A binder for this site on gamma-glutamylcyclotransferase from Spongiibacter had to fit a surface made largely of loops, where charged side chains, histidines and exposed backbone lay among hydrophobic groups. The chemical problem was to cover those groups without stripping polar neighbours of water and leaving them unpartnered. All structures and changes in binding described here were computed, and none was confirmed by measurement.

Target sequence: MSTDQALLPVAVYGTLRQGQSNHHMLHGKTPLEQGWLEGFQLFDFGSHPAAVRGKSRLYVEIYSVSADELRRLDALEDYNPNRPARSLYLRETISSPSGAPCWIYLYNRPLHHRPIIASGRWQGPTTLR

Starting binder, 63 residues: LAERLREAFAGMSKPERRRVARALIFLFDDILEELEGAGDRERYREVDRLHMVASQAFPAPEQ

Predicted complex (target, then binder):
């Protein structure tokens, strides 16, 4: 386990997953764990997904991250801990599929009837509008 | 208008695109809420397309 909150692993469900456009930000790491989480709902924004807390499940891959990597992921997700109401995503602590503490980025803006990804597992970009 | 907005984003630097896309996402969130409350489905759909363009333009971080 990491030595402080900045060193907790991160659960990823979208563009950071293996084979997706931002996976390079994890520097070739393999996941510590992967599997399903309960209590989330996944939505489709076309080029990327957005997860919120909800009544369904979400497929995640868990990666160790350095402090520098975490800062870069915060930037990717527009998470600012000093102004959480002004962040596009919030970084929150959750339990991994095995029960270990980890971070996740959850969408912090209205969803505006974006389509649900019912499977809970993002398959990559979809055809745009 | 959505196409012109995409073209405008393509011409911006990534820091500039982040600032503009972010601002538009927040603005369009407010506008969509107002239009939904008013029952203005046509304008809602038009603004929703712009919101989607801005959301998709928000860049990954650059090294």
């Amino acid at each position: 386990m990491s030595t402080d909150q900045a060193l907790l692993p991160v659960a990823v469900y979208g563009t950071l997953r293996q084979g997706q456009s931002n996976h390079h930000m994890l520097h070739g790491k393999t996941p510590l764990e992967q599997g399903w989480l309960e209590g989330f709902q996944l939505f489709d924004f076309g080029s990327h997904p957005a997860a919120v807390r909800g009544k369904s499940r979400l497929y995640v891959e868990i990666y160790s991250v350095s402090a520098d990597e975490l800062r870069r992921l915060d930037a990717l997700e527009d998470y600012n801990p000093n102004r959480p109401a002004r962040s596009l995503y919030l970084r929150e602590t959750i339990s991994s599929p095995s029960g270990a503490p980890c971070w996740i980025y959850l969408y912090n803006r209205p969803l505006h009837h974006r389509p649900i990804i019912a499977s809970g597992r993002w398959q990559g970009p979809t055809t745009l509008r | 208008l959505a196409e012109r907005l995409r073209e405008a984003f393509a011409g911006m630097s990534k820091p500039e695109r982040r600032r503009v896309a972010r601002a538009l996402i927040f603005l369009f969130d407010d506008i969509l809420e107002e239009l939904e409350g008013a029952g203005d489905r046509e304008r809602y759909r038009e603004v929703d397309r712009l919101h989607m363009v801005a959301s998709q333009a928000f860049p990954a971080p650059e090294q």

Each design was made from the parent sequence, the best found up to that point. Edited residues belong to the binder, and their contact partners to the target.

## Design 1

Phe26→Trp, His51→Gln, Val53→Ile and Pro61→Arg were combined. Phe26 had rested on Arg86, Leu88 and Arg109, His51 on His112 and Arg114, and Pro61 on Ala75 and Leu76; Val53 had no steady partner. The model predicted a weaker interface. Trp26 lost Leu88, Gln51 kept only a hydrogen bond to Arg114, and Arg61 merely grazed the target, suggesting that reduced packing was responsible.

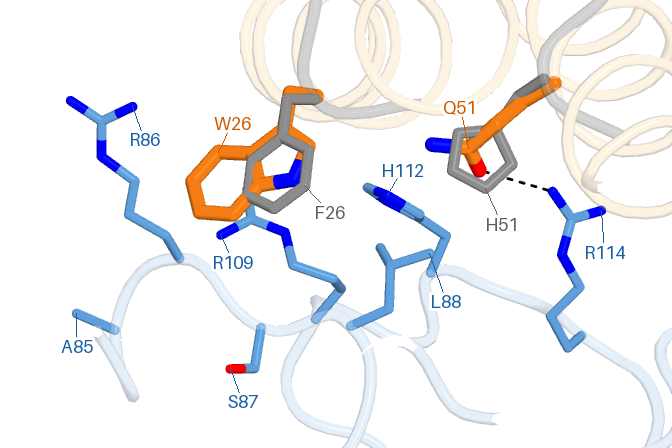
Phe26→Trp and His51→Gln near target Arg86, Leu88, Arg109, His112 and Arg114, with old side chains gray, new ones orange and target residues blue. Throughout, dashed lines are the polar contacts of just the one model drawn; only those that persist from model to model count as bonds in the text.

## Design 2

Ile25→Met, Leu32→His, Glu36→Leu and Met52→Glu altered contacts with Leu88, His112, His113 and Arg114, respectively. Introducing them sharply lowered the predicted affinity. No reliable bound structure emerged, so the cause could not be located.

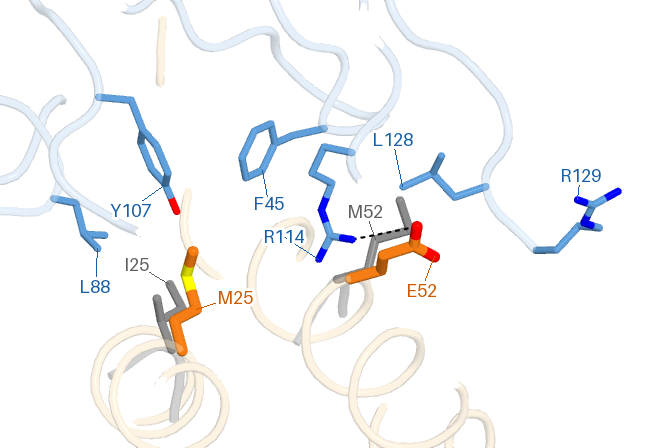
Met52→Glu and Ile25→Met near target Phe45, Leu88, Tyr107 and Arg114.

## Design 3

Phe26→Glu replaced the ring lying on Arg86, Leu88 and Arg109, while Arg49→Gln changed a residue without steady contacts. The binder was expected to grip more loosely. Glu26 formed a salt bridge with Arg86, perhaps too little to repay the lost packing, although Gln49, which brushed Arg129, could also have contributed.

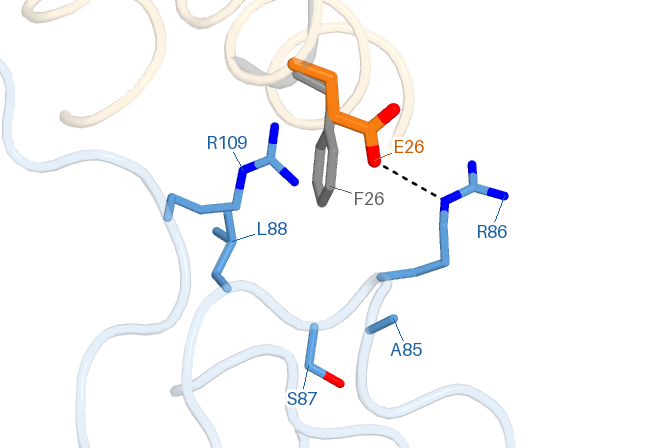
Phe26→Glu near target Arg86, Leu88 and Arg109.

## Design 4

Tyr44→Gln removed a ring that packed on His113 and hydrogen-bonded to the His112 backbone. The computed verdict was destabilizing for binding. Gln44 found no lasting partner, and binder Glu36 lost its hydrogen bond to His113. The tyrosine had probably helped secure this loop.

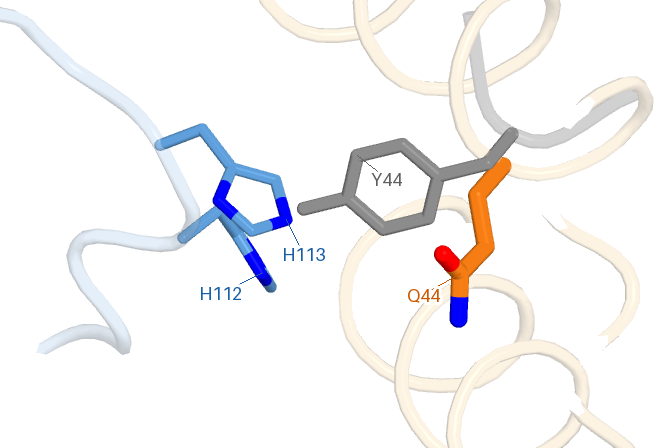
Tyr44→Gln beside target His112 and His113.

## Design 5

Phe26→Leu, Asp29→Glu, Asp48→Tyr and Arg49→Lys came together. Phe26 had covered Arg86, Leu88 and Arg109, Asp29 and Asp48 had paired with Arg109 and Arg114, and Arg49 had been free. The parent sequence remained by far the better predicted binder. The variant could not be placed confidently; disturbing two salt bridges was one possible cause.

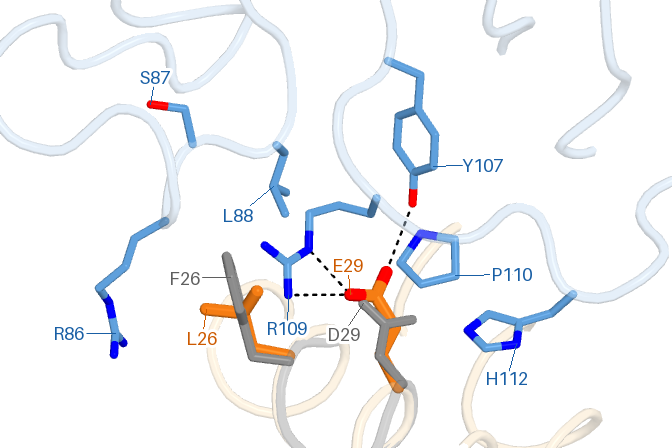
Asp29→Glu and Phe26→Leu near target Arg86, Leu88, Arg109 and His112.

## Design 6

Pro59→Lys changed a residue in the binder's third helix that only skimmed Leu76. The model indicated a stronger interface, and the edit was carried forward. Lys59 packed on His48 and formed a salt bridge with Glu77, while binder Arg18 gained contacts with Leu76. Greater reach probably helped, as might replacing proline, which cannot donate a helical backbone hydrogen bond.

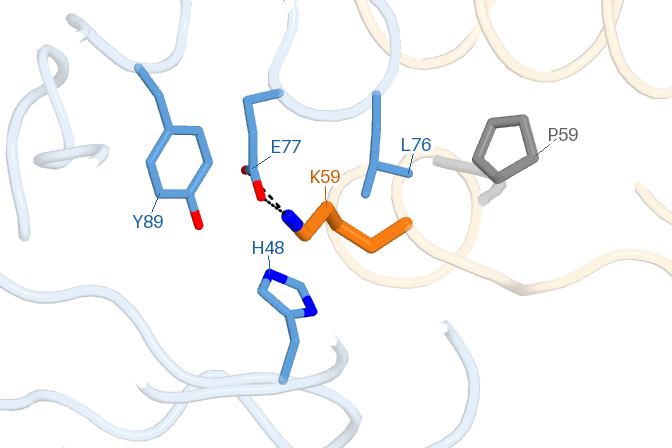
Pro59→Lys near target His48, Leu76, Glu77 and Tyr89, with the old binder laid onto the new pose.

## Design 7

Arg49→Glu and Ala60→Leu changed a residue that brushed Arg129 and another with no steady partner. Predicted affinity stayed about the same, and the parent sequence was retained. Neither new side chain engaged the target, which likely explained the tolerance.

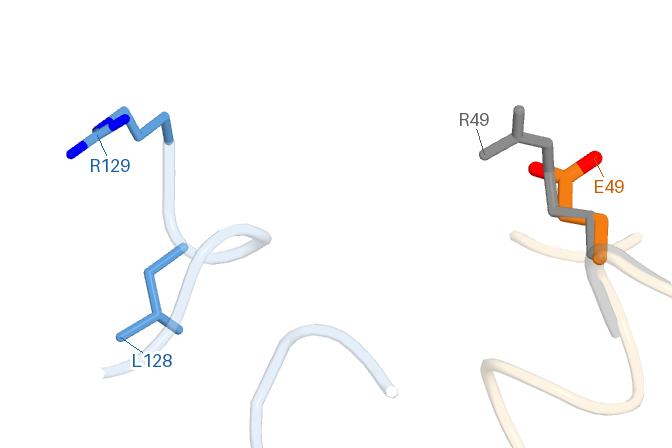
Arg49→Glu near target Leu128 and Arg129.

## Design 8

Phe26→Asp and Asp29→Asn altered two partners of Arg109. Phe26 also touched Arg86 and Leu88, and Asp29 touched Pro110 and His112. The modelled grip was about as tight as before, and neither edit was kept. Asn29 retained Pro110 and His112, while Asp26 took over the salt bridge to Arg109, so moving the charge apparently compensated.

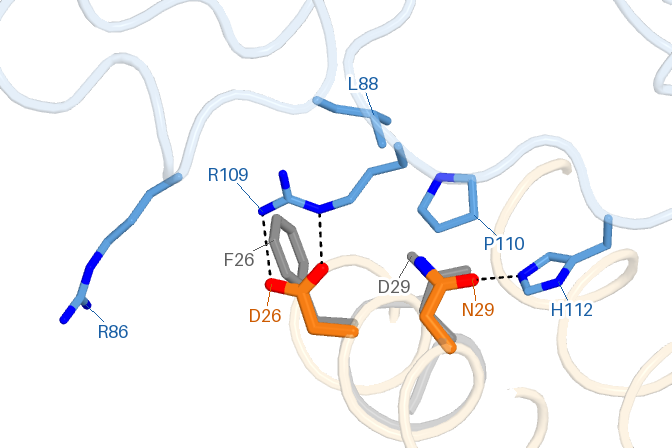
Asp29→Asn and Phe26→Asp near target Arg86, Arg109, Pro110 and His112.

## Design 9

Arg22→His, Tyr44→Leu, Met52→Glu and Gln56→Leu were combined. Arg22 had engaged Asp78 and the Arg86 backbone, Tyr44 His113, Met52 Arg114, and Gln56 Ser47 and the Phe45 backbone. The set was computed to be strongly destabilizing for binding. The Asp78 salt bridge became a hydrogen bond, and Leu56 could not bond to Phe45. Glu52 gained a salt bridge with Arg114, but losses elsewhere presumably outweighed it.

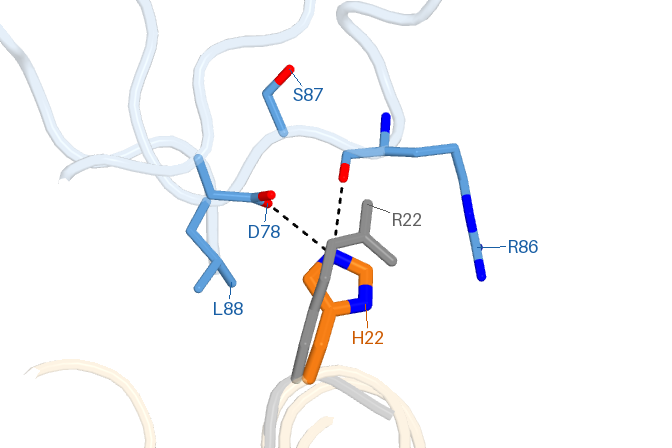
Arg22→His near target Asp78, Arg86 and Leu88.

## Design 10

Phe26→Asp alone replaced the ring on Arg86, Leu88 and Arg109. The variant roughly matched the parent sequence as a predicted binder and was not adopted. Asp26 formed salt bridges with both arginines, whereas Glu26 in design 3 had engaged only one. Well-placed charge pairing could apparently substitute for aromatic packing.

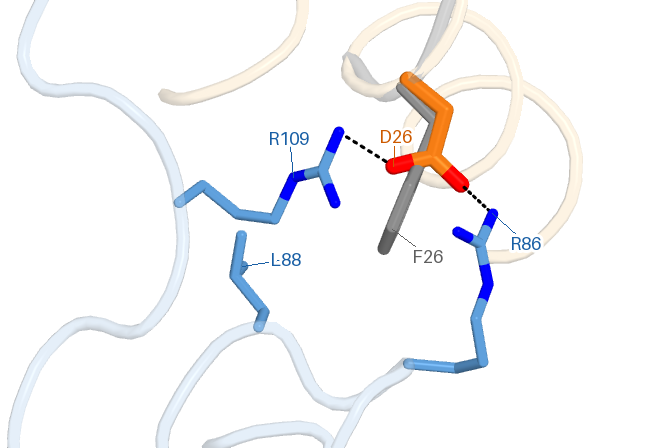
Phe26→Asp near target Arg86, Leu88 and Arg109.

## Design 11

Lys59→Gln removed the charge from a residue touching His48 and Glu77. The model predicted essentially unchanged binding, and lysine stayed. Gln59 lost the salt bridge but still packed on His48. The benefit in design 6 therefore probably owed more to packing or proline removal than to charge.

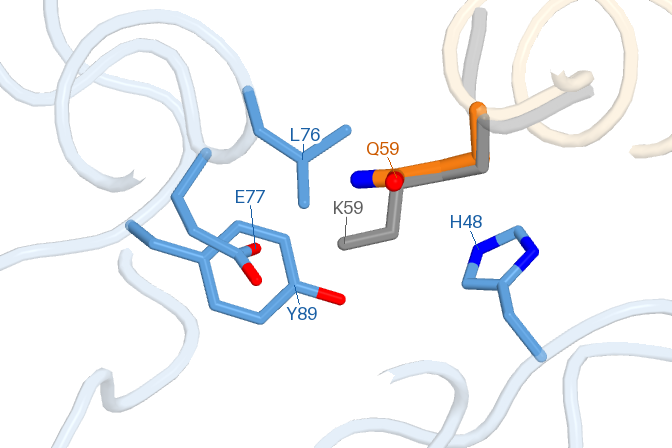
Lys59→Gln near target His48 and Glu77.

## Design 12

Asp29→Asn and Glu36→Gln neutralized the acids that paired with Arg109 and hydrogen-bonded to His113, respectively. Introducing both lowered the predicted affinity. Asn29 kept Pro110 and His112, but Gln36 lost steady contact. Unlike design 8, this one had no Asp26 to take over Arg109, a plausible explanation, though Gln36 could have shared the cost.

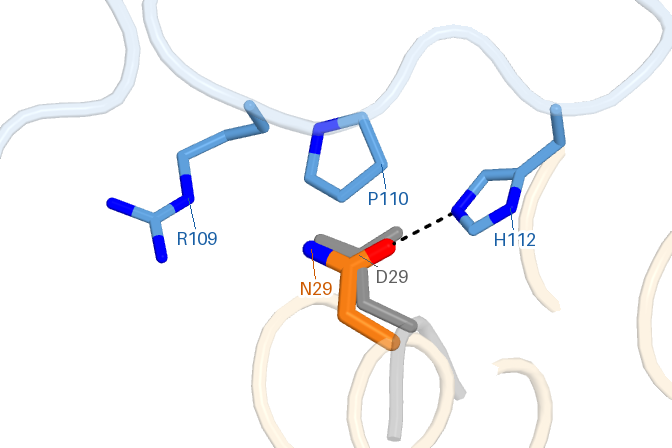
Asp29→Asn near target Arg109, Pro110 and His112.

## Design 13

His51→Phe and Lys59→Pro replaced one residue touching His112 and Arg114 and another touching His48 and Glu77. A much looser grip was predicted. The binder shifted, Phe51 scarcely reached the target, Pro59 disengaged, and hydrogen bonds to the backbone of Ala75, Leu76 and Phe45 vanished. Reversing design 6 probably explained part of the loss.

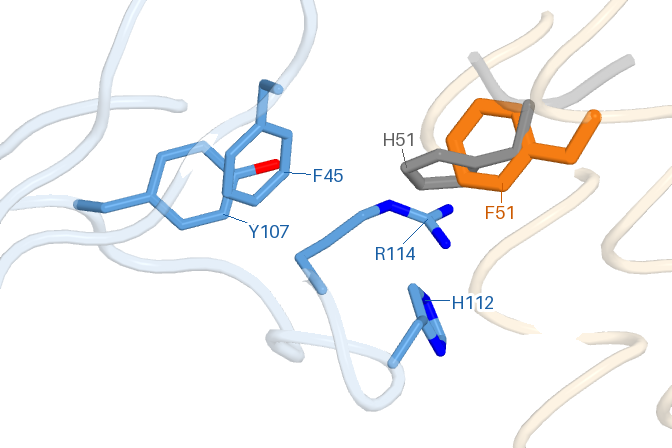
His51→Phe near target Phe45, Tyr107, His112 and Arg114.

## Design 14

Arg22→Trp, Tyr44→Ser, Gln56→Ser and Lys59→Thr changed partners of Asp78 and Arg86, of His113, of Phe45 and Ser47, and of His48 and Glu77, respectively. The computed verdict was destabilizing for binding. Trp22 packed on Arg86 and Leu88, but the salt bridges to Asp78 and Glu77 disappeared. Ser44 lost contact, echoing design 4, although no edit could be singled out.

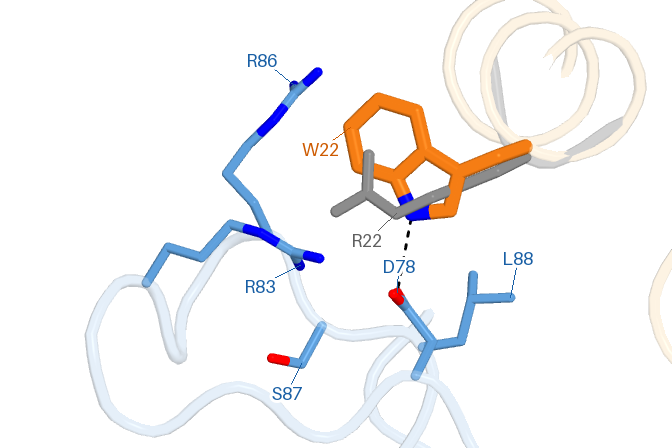
Arg22→Trp near target Asp78, Arg86 and Leu88.

## Design 15

Arg18→Pro, Asp29→Ser, Tyr44→Asp and Phe58→Leu were combined. Arg18 had bonded to the Ala75 and Leu76 backbone, Asp29 to Arg109 and His112; Tyr44 had packed on His113, and Phe58 on Asp78 and Leu88. The parent sequence was predicted to bind far better. The resulting pose was uncertain, possibly reflecting several lost contacts and a proline within a helix.

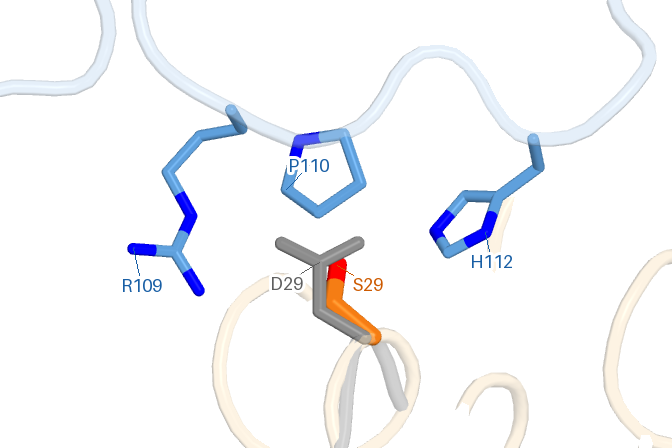
Asp29→Ser near target Arg109, Pro110 and His112, with the variant laid onto the earlier design's pose.

## Design 16

His51→Tyr replaced a partner of His112 and Arg114, and Ser55→Gln lengthened a residue that barely reached Phe45 and His48. The model predicted a stronger interface, and both edits entered the parent sequence. Tyr51 packed on Phe45 and His112, while Gln55 packed on Phe45 and hydrogen-bonded to His48 and Tyr107. Together they seemed to fill underused space, outweighing lost hydrogen bonds to Arg114 and the Phe45 backbone.

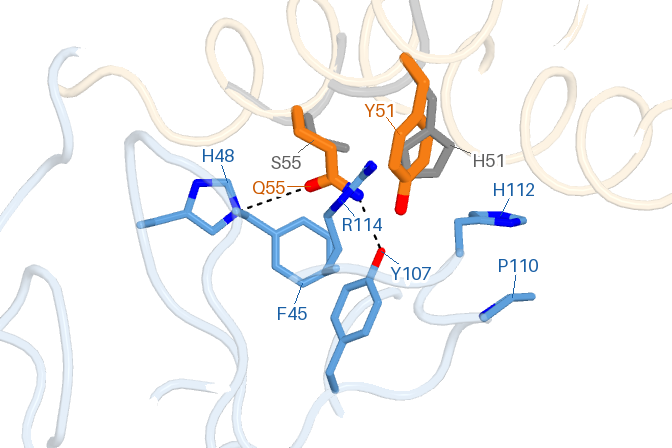
His51→Tyr and Ser55→Gln near target Phe45, His48, Tyr107 and His112.

## Design 17

Lys14→Tyr, Glu16→Arg, Arg22→Ser and Phe58→His came together. Lys14 and Glu16 had no steady partners. Arg22 had paired with Asp78 but lay near the like-charged Arg86, and Phe58 had packed on Asp78 and Leu88. Predicted affinity rose, and all four edits were kept. Ser22 hydrogen-bonded to Asp78, while His58 bonded to the Leu76 backbone and packed on Glu77 and Leu88. Tyr14 only grazed the target, and Arg16 stayed free. Reduced repulsion and a polar ring beside acidic residues may have helped, but neither was isolated.

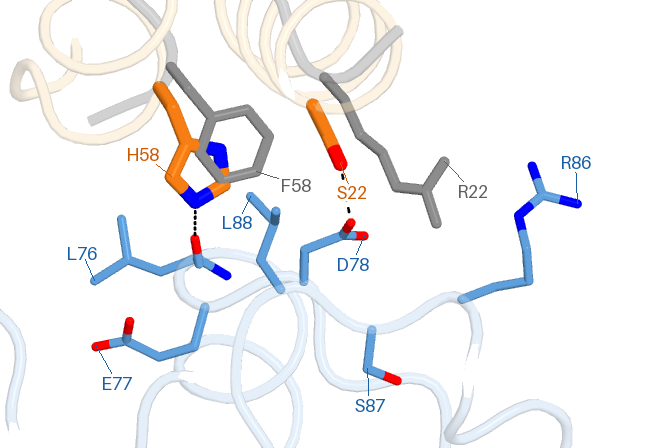
Phe58→His and Arg22→Ser near target Leu76, Glu77, Asp78, Arg86 and Leu88.

## Design 18

Arg18→Val, Asp29→Thr, Glu33→His and Gln56→Lys were combined. Arg18 had held Ala75, Asp29 had engaged Arg109, Pro110 and His112, Glu33 had brushed the latter two, and Gln56 had touched Ser47. The binder was expected to grip far more loosely. Val18 lost the hydrogen bond to the Ala75 backbone, and Thr29 kept its packing but not its salt bridge. Both losses probably mattered, even though binder Asp30 now paired with Arg109.

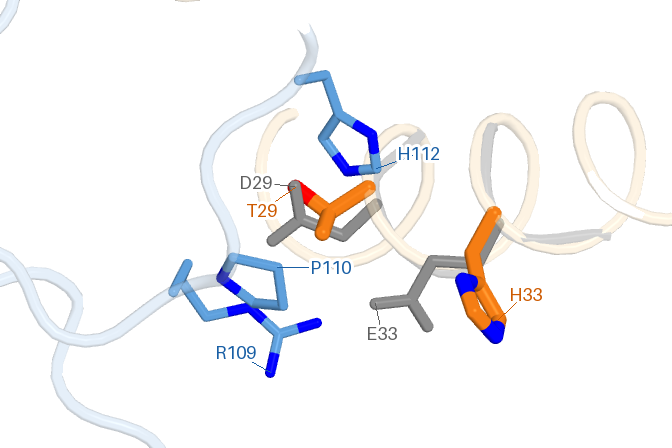
Asp29→Thr and Glu33→His near target Arg109, Pro110 and His112.

## Design 19

Ile25→Met changed a side chain packed against Leu88. It was computed to be strongly destabilizing for binding. Met25 still touched Leu88, but binder Tyr51 lost Phe45 and binder His58 lost its bond to Leu76, while other contacts formed. These changes did not fully explain so large a loss. Branched isoleucine may have seated the helices better than the longer, flexible methionine, which could also have contributed to design 2.

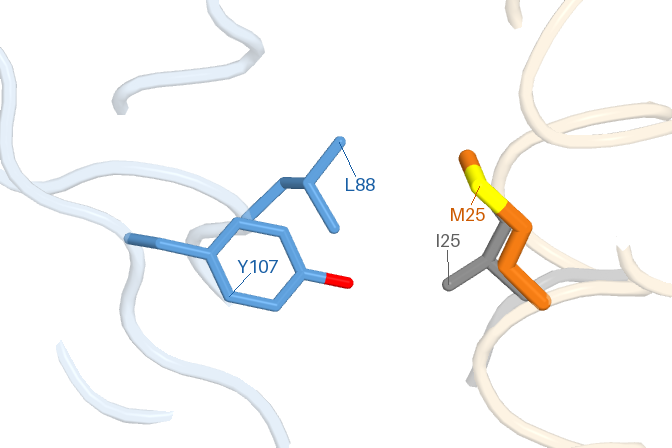
Ile25→Met near target Leu88 and Tyr107.

## What the predictions favored

Design 17 was the best overall, with a confidently modelled interface and far better predicted binding than the start. It carried Lys14→Tyr, Glu16→Arg, Arg22→Ser, His51→Tyr, Ser55→Gln, Phe58→His and Pro59→Lys.

Final binder: LAERLREAFAGMSYPRRRRVASALIFLFDDILEELEGAGDRERYREVDRLYMVAQQAHKAPEQ

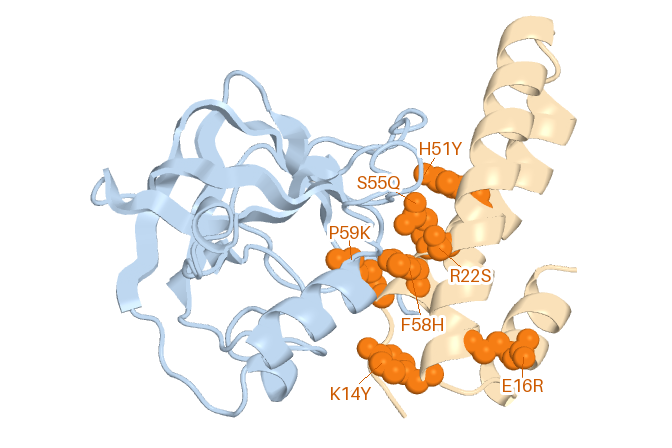
The final complex, with the target pale blue, the binder pale orange and side chains that differ from the start as orange spheres.

In the binder's second helix, the predictions favored branched Ile25 against target Leu88 and an acid facing target Arg109, normally Asp29. Position 26 accepted phenylalanine or aspartate between the target's arginines. The best design also used Arg18 and Ser22 to hydrogen-bond to the target's Ala75 backbone and Asp78, and Leu32 and Glu36 to hold target His112 and His113, although these were never edited alone.

In the third helix, the predictions favored Tyr51 with Gln55 over target Phe45, and a long side chain, lysine or glutamine, at position 59 against target His48. Binder His58 supplied both packing and a hydrogen bond, while Asp48 and Met52 met target Arg114. Every design that replaced binder Tyr44 fared worse, though its contacts had faded in the final model. The changes to avoid were methionine at 25, proline at 59, and removing several polar contacts at once.